Reading an antibody interface with YoeB, swap by swap

The surface this antibody covers on YoeB, a putative mRNA interferase from Herbaspirillum, takes in an early helix, several strands and the loops around them, including the chain's tail. It mixes exposed hydrophobic side chains with charged ones. Every structure and outcome here is a computational prediction, and none comes from an assay.

The target sequence: MKLLMTPMAQEDFAFWRRQDGELARRIARLLRRLRDGDSLPAQQVSALPLRLQGLSSVRLNAEHRLVFERLRGRIVVHQCRFHY

The starting antibody Fv: VH: EVQLQESGPSLVKPSQTLSLTCSVTGDSFTSLSWSWIRKFPGNKLEYMGYIFSMGRKWYHPSLKSRISITRDTSKNQYYLQLNSVTTEDTATYYCARYELEYWGQGTSVTVSS VL: DIVLTQSPATLSVTPGDSVSLSCRASQSVGEFLHWYQQKSHESPRLLIKYADDLDSGIPSRFSGSGSGTDFTLSINSVETEDFGMYFCQQQGPLHWTFGGGTKLEIK

Co-folded model of the target and the binder:
Amino acid sequence: MKLLMTPMAQEDFAFWRRQDGELARRIARLLRRLRDGDSLPAQQVSALPLRLQGLSSVRLNAEHRLVFERLRGRIVVHQCRFHY
Amino acid sequence: EVQLQESGPSLVKPSQTLSLTCSVTGDSFTSLSWSWIRKFPGNKLEYMGYIFSMGRKWYHPSLKSRISITRDTSKNQYYLQLNSVTTEDTATYYCARYELEYWGQGTSVTVSS
Amino acid sequence: DIVLTQSPATLSVTPGDSVSLSCRASQSVGEFLHWYQQKSHESPRLLIKYADDLDSGIPSRFSGSGSGTDFTLSINSVETEDFGMYFCQQQGPLHWTFGGGTKLEIK
């Protein structure tokens, strides 16, 4: 499973590395689980509305989400800061 | 089904501000980022910028001093404002969804005296 | 800026021919390269995302390949509805840009 991060997701992750190392480490573990194809806790994963078909989110905290897309052989992370 | 429709003036004089509206129908306003793209005469496409669901914005660096992308959640509308236009801003303007899988029909804008 | 150079500028073919369209980036964009089709008087349509992932509803005669700087869109057995403009678009580390396009026209 190949994991790709958009430029926006890379900027978001860099922001967390500077501002909240604990959250950055949790995001890094989440990214590894996605890359490895491991299941995620079901209560943390939500499918987005139909017009966003193909996208999923993982709750990071009250204000922030990681948004990703599962494609053939790939995971694309679109953002990991702010709510969608 | 989601539909996007651009509207605004077809003719703008140099030095004026171009203002366009993208109206979204067939779905809730609350979920998405939207983009503005323009196509110049000669088939050259330029990605102008976007606005994300919580108001997060990105603008093409060559336009950053003149461009504004905003939204009105109560009207399901997204706006492009381009200040100080010249004849080089003559183009067909499109709004589109974040991954560019849905595009509006486009609106032709001519900048001329 | 990352410049995308598409070649050829125009490709004239007969329905049933198989063709390949090239997109070359001035610096690496990884796999963040997408392909669009635009027919006369229509809006662009997404064909392929992330170099080789065919978008939902796109005919299987379309395929994409490449990574880094060198990308190809292939059409196996061109059909009459395939004529039009084809653009590549990159979403790499800098601002997003489009290629200049390839016109696919009937011979």

Residues are numbered sequentially along each chain, not by an antibody scheme. Binder residues carry VH or VL, and all others belong to the target. Each design is made from the running best, initially the starting antibody, and compared with it.

The first swap is VL D53L, in CDR-L2, where the aspartate lies against target L71. How should it rank in predicted binding? Above the starting antibody, so it is carried forward. The leucine keeps L71 and also reaches R72. A hydrophobic side chain is probably a more comfortable neighbor for L71 than a charged group that prefers water.

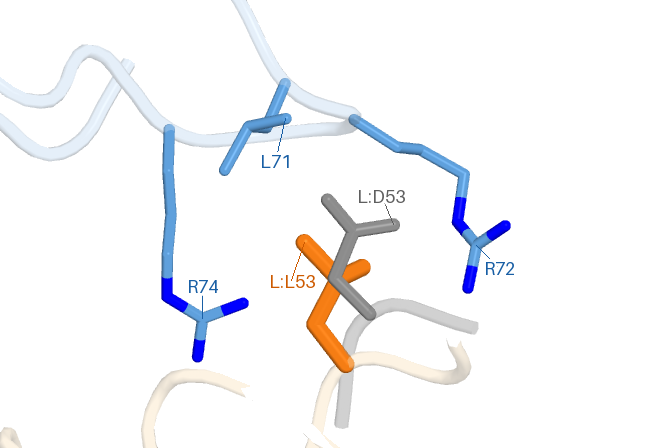
VL D53L near target L71, R72 and R74, with the old side chain gray, the new one orange and target residues blue. Here and below, any dashes link polar atoms that lie close in one sampled model; only those that persist from model to model count as bonds in the text.

VH L32G removes a CDR-H1 leucine that rests on target L55 and Y84. Is this design predicted to bind worse? No, about equally, and the running best stands. Glycine only grazes Y84, but VH S33 and VH S53 engage that tyrosine, so neighbors may make up for the missing side chain.

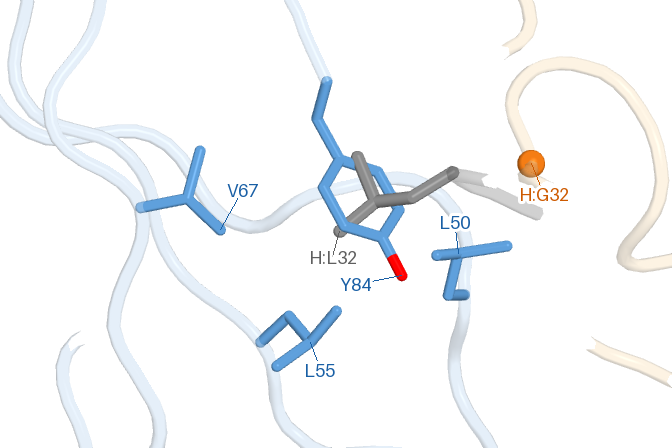
VH L32G near target L50, L55, V67 and Y84.

In VH R56M + VL F32W, the CDR-H2 arginine starts out lying against target M8 and F82 and forming a salt bridge with D12, while the CDR-L1 phenylalanine covers L4, M5 and T6. Would this pair be expected to mature affinity? No, it erodes predicted affinity severely and is dropped. The design cannot be placed reliably on the target. Methionine cannot form the salt bridge and tryptophan may be too bulky, but neither can be blamed alone.

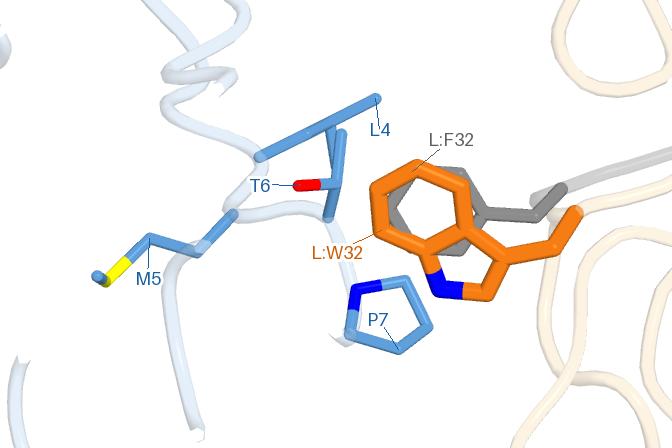
VL F32W, laid onto the earlier design's pose, near target L4, M5, T6 and P7.

VH R56V + VL K49W changes the same arginine along with a framework lysine that brushes target E69 and L71. How does this design fare in the prediction? Far worse, and it too is dropped, again without a trustworthy bound structure. Losing the arginine is common to both pairs and is the natural suspect, although a large ring at VL 49 could do its own damage.

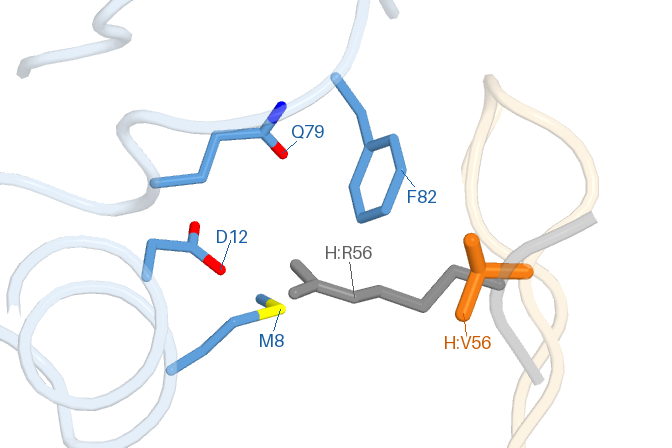
VH R56V, laid onto the earlier design's pose, near target M8, D12, Q79 and F82.

VH S31T adds a methyl group to a CDR-H1 serine with no lasting target contact. What is the computed binding verdict? Indifferent, so the serine stays. Threonine just skims target L52 and Y84, while VH L32 slips off L55 and Y84. This rim of the interface seems to tolerate small rearrangements.

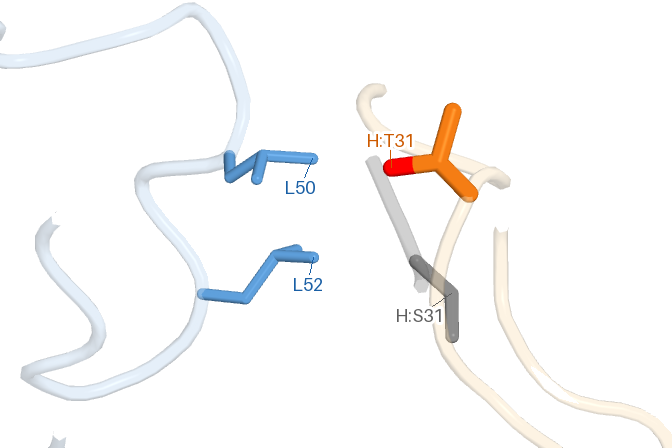
VH S31T near target L50 and L52.

VL E31D shortens a CDR-L1 glutamate that lies against target K2 and forms salt bridges with K2 and R74. Does it represent an improvement in predicted binding? No, it is neither better nor worse, and is not kept. Aspartate holds on to K2 and meets L4 but loses R74. That bridge may be worth little, as is common for ion pairs exposed to water.

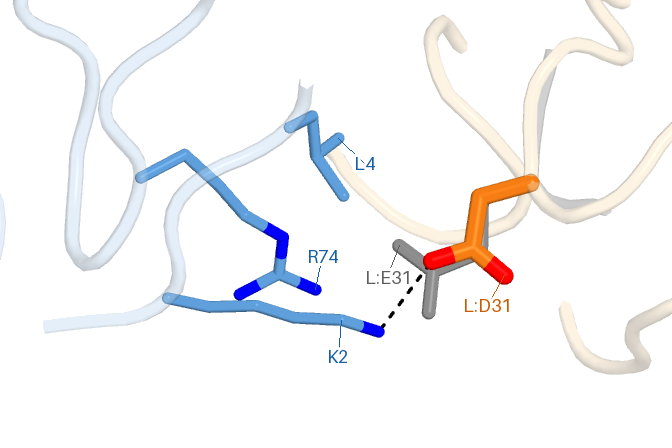
VL E31D near target K2, L4 and R74.

VH D27E + VH Y102R alters a CDR-H1 aspartate with no steady contact in the running best and a CDR-H3 tyrosine that grazes target Q53. Where should the pair rank in predicted binding? Level with the running best, which stays. The longer glutamate forms a salt bridge with R51, while the new arginine finds no regular partner. Any benefit from the bridge may be small, or offset as VH L32 loses its contacts.

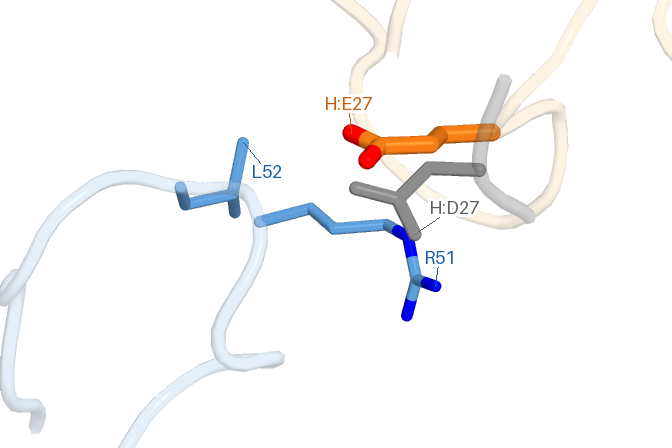
VH D27E near target R51 and L52.

VH F52W + VH R97K changes a CDR-H2 ring that sits against target M8 and Q79, and a CDR-H3 arginine that lightly meets Q53. Is the design expected to bind worse? No, about equally, and neither swap is kept. Tryptophan touches the same residues as phenylalanine, and lysine only brushes R51 and L52. The larger ring seems to fit without finding anything new to grip.

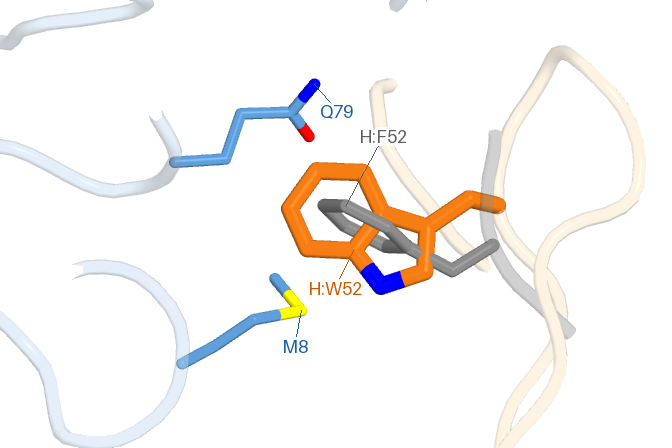
VH F52W near target M8 and Q79.

VL F32L replaces the phenylalanine that covers target L4, M5 and T6. Would it count as affinity-maturing in the model? No, it erodes predicted affinity, so the phenylalanine remains. Leucine makes only glancing contact with L4 and M5 and loses T6, though VL W96 now meets P7. Being hydrophobic is apparently not enough here, and a broad, flat ring probably covers this stretch better.

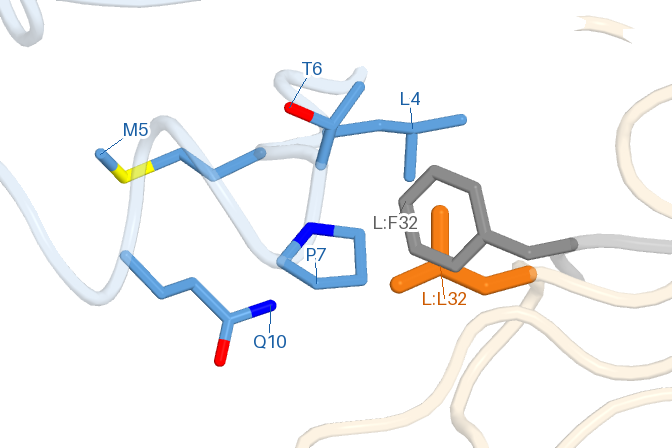
VL F32L near target L4, M5, T6, P7 and Q10.

VH S53L + VL E31Q changes a CDR-H2 serine that skims target H83 and Y84, and the glutamate paired with K2 and R74. How does its predicted binding compare? It fares better, and both swaps enter the running best. Leucine settles against V67 and Y84. Glutamine gives up the salt bridges but hydrogen-bonds to K2 and lies along K2 and L4, and elsewhere VH R56 gains a hydrogen bond to Q79. Added hydrophobic contact is a plausible cause, but the credit belongs to the pair.

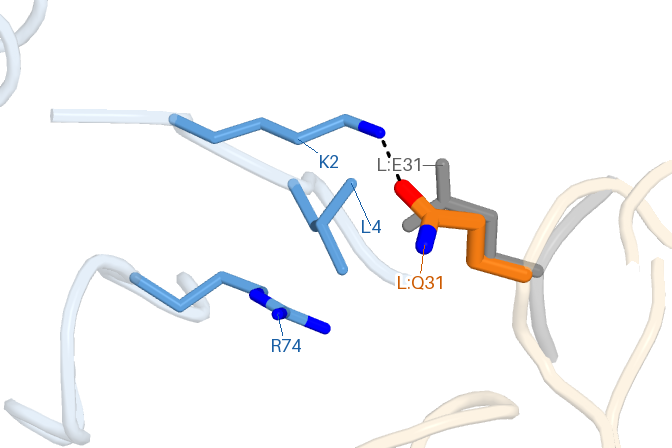
VL E31Q near target K2, L4 and R74.

VH R56K puts another positive side chain in place of the arginine, which now touches target M8 and F82, bridges to D12 and hydrogen-bonds to Q79. What is the verdict on predicted binding? Unfavorable, so the arginine stays. Lysine makes only faint contact with M8, E11 and D12. Charge alone evidently falls short: arginine's flat guanidinium group probably supplies packing and hydrogen bonding that lysine cannot, which also fits the methionine and valine designs.

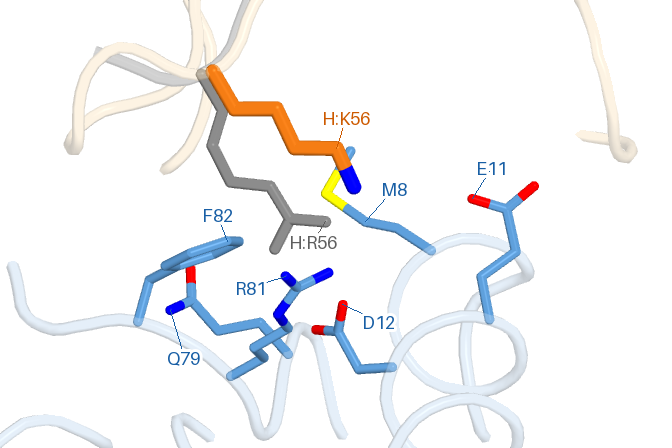
VH R56K near target M8, E11, D12, Q79 and F82.

VL P93S replaces a CDR-L3 proline that grazes target P7. Does this improve predicted binding? Yes, and it joins the running best. Serine touches P7 just as lightly, so its own contacts do not explain the gain. Elsewhere VL L94 closes onto P7 and VH Y98 meets and hydrogen-bonds to H78, while the hydrogen bonds from VH E99 to H78 and VH R56 to Q79 disappear, as does the VH L53 contact with V67. Removing proline's backbone constraint may let the loop settle differently.

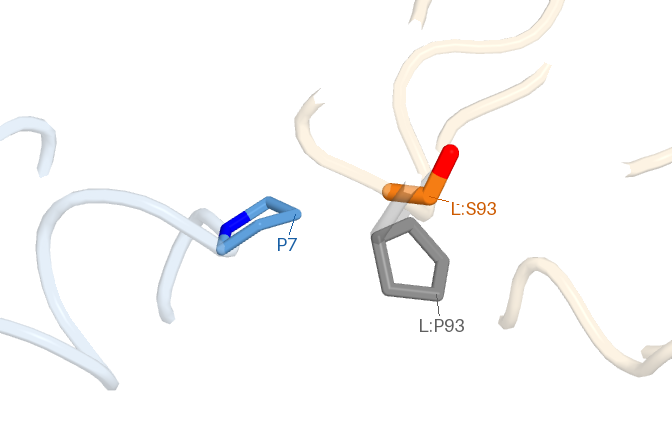
VL P93S near target P7.

VH L53F + VH Y98F changes the leucine on target Y84 and the CDR-H3 tyrosine that lies against and hydrogen-bonds to H78. How should this design rank in modelled binding? Level with the running best, so it is set aside. VH F53 spreads over V67, Q79 and Y84, while VH F98, lacking a hydroxyl, keeps only slight contact with H78. A gain and a loss may cancel, or neither may matter much.

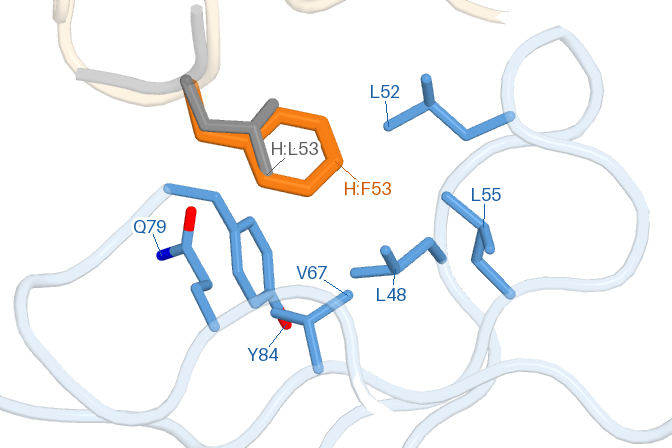
VH L53F near target L48, L52, L55, V67, Q79 and Y84.

VH M54D puts a charge in place of a CDR-H2 methionine resting on target H83 and Y84. Is it predicted to bind worse? No, about equally, and the methionine stays. Aspartate touches F82 instead. That such different side chains perform alike suggests a forgiving, perhaps partly exposed position.

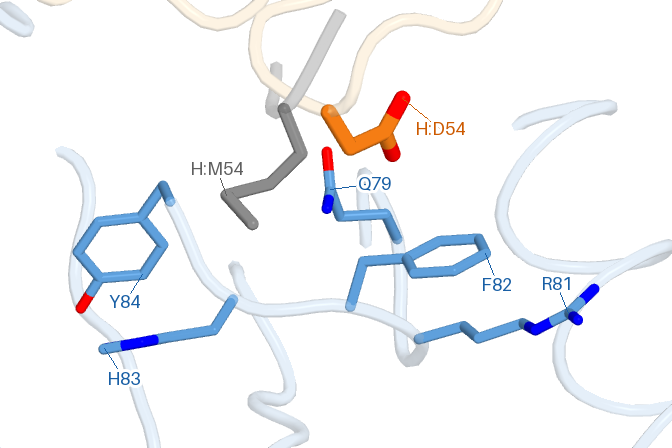
VH M54D near target F82, H83 and Y84.

VH S33V changes a CDR-H1 serine that has no consistent contact with the target. Would this be expected to mature affinity? No, predicted affinity stays flat, and the swap is left behind. Valine makes no steady contact either, so its added hydrophobic surface presumably has nothing on the target to cover.

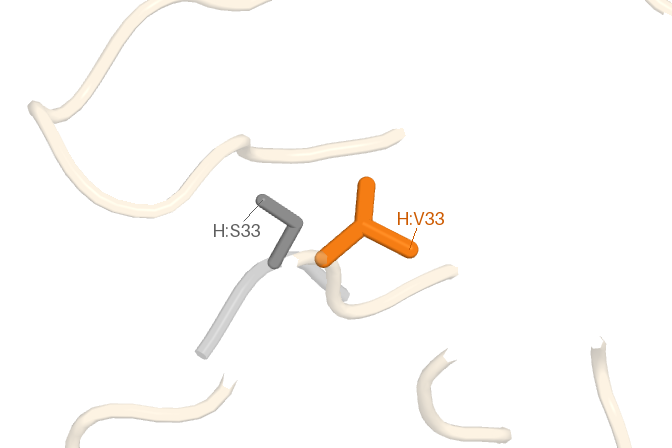
VH S33V, with no target residue close enough to be drawn.

VL L94R replaces a CDR-L3 leucine nestled against target P7, M8 and E11. How does this design fare in computed binding? About equally, leaving the running best unchanged. Arginine preserves those contacts and adds a salt bridge with E11. The bridge may only repay the cost of drawing charged groups out of water.

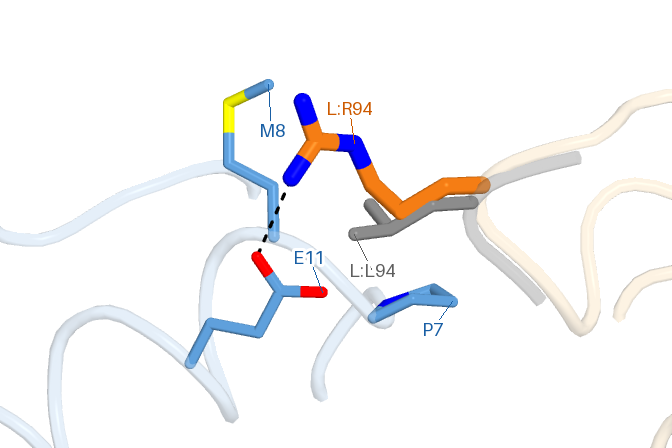
VL L94R near target P7, M8 and E11.

VH W58V + VL Q31D changes a CDR-H2 tryptophan with no regular target contact and the glutamine, which by now rests only on target L4. What is the predicted binding verdict? Indifferent, and neither swap is kept. Valine brushes M8, while aspartate keeps L4 and restores a salt bridge with K2. Again, an added ion pair brings no visible net benefit.

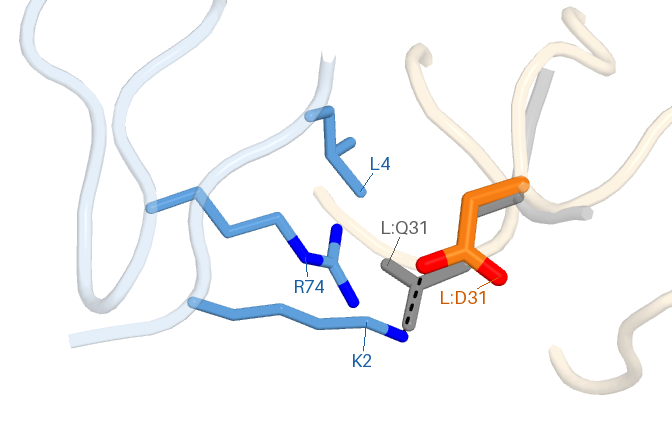
VL Q31D near target K2, L4 and R74.

The overall best design carries VH S53L + VL E31Q + VL D53L + VL P93S. It is predicted to bind far better than the starting antibody, with moderate confidence in its modelled interface.

Its sequence: VH: EVQLQESGPSLVKPSQTLSLTCSVTGDSFTSLSWSWIRKFPGNKLEYMGYIFLMGRKWYHPSLKSRISITRDTSKNQYYLQLNSVTTEDTATYYCARYELEYWGQGTSVTVSS VL: DIVLTQSPATLSVTPGDSVSLSCRASQSVGQFLHWYQQKSHESPRLLIKYADLLDSGIPSRFSGSGSGTDFTLSINSVETEDFGMYFCQQQGSLHWTFGGGTKLEIK

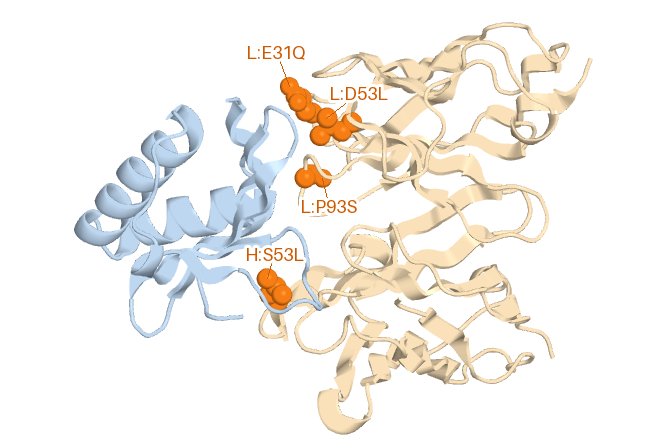
The whole final complex, with the target pale blue, the binder pale orange and side chains that differ from the start as orange spheres.

The predictions favor keeping arginine at VH 56, against target M8, F82 and D12, and phenylalanine at VL 32, over L4, M5 and T6. Even the mild swaps to lysine and leucine, respectively, weaken predicted binding. They also favor leucine over aspartate at VL 53, beside L71, and serine over proline at VL 93. Leucine at VH 53, on Y84, and glutamine at VL 31, on L4, are favored as a pair.

Around these, the modelled interface uses an aromatic ring at VH 52 on M8, a leucine or arginine at VL 94 across P7, M8 and E11, and VH Y98 on H78. VL Y50 covers L71 and V76 and VL D52 pairs with R74, though neither is tested by a swap.

The predictions give little reason to add salt bridges to K2, E11 or R51, or to adjust VH 31, 32, 33 or 54. Above all, they favor covering the target's hydrophobic patches with well-fitting side chains, and avoiding any swap that removes the VH 56 arginine or the VL 32 ring.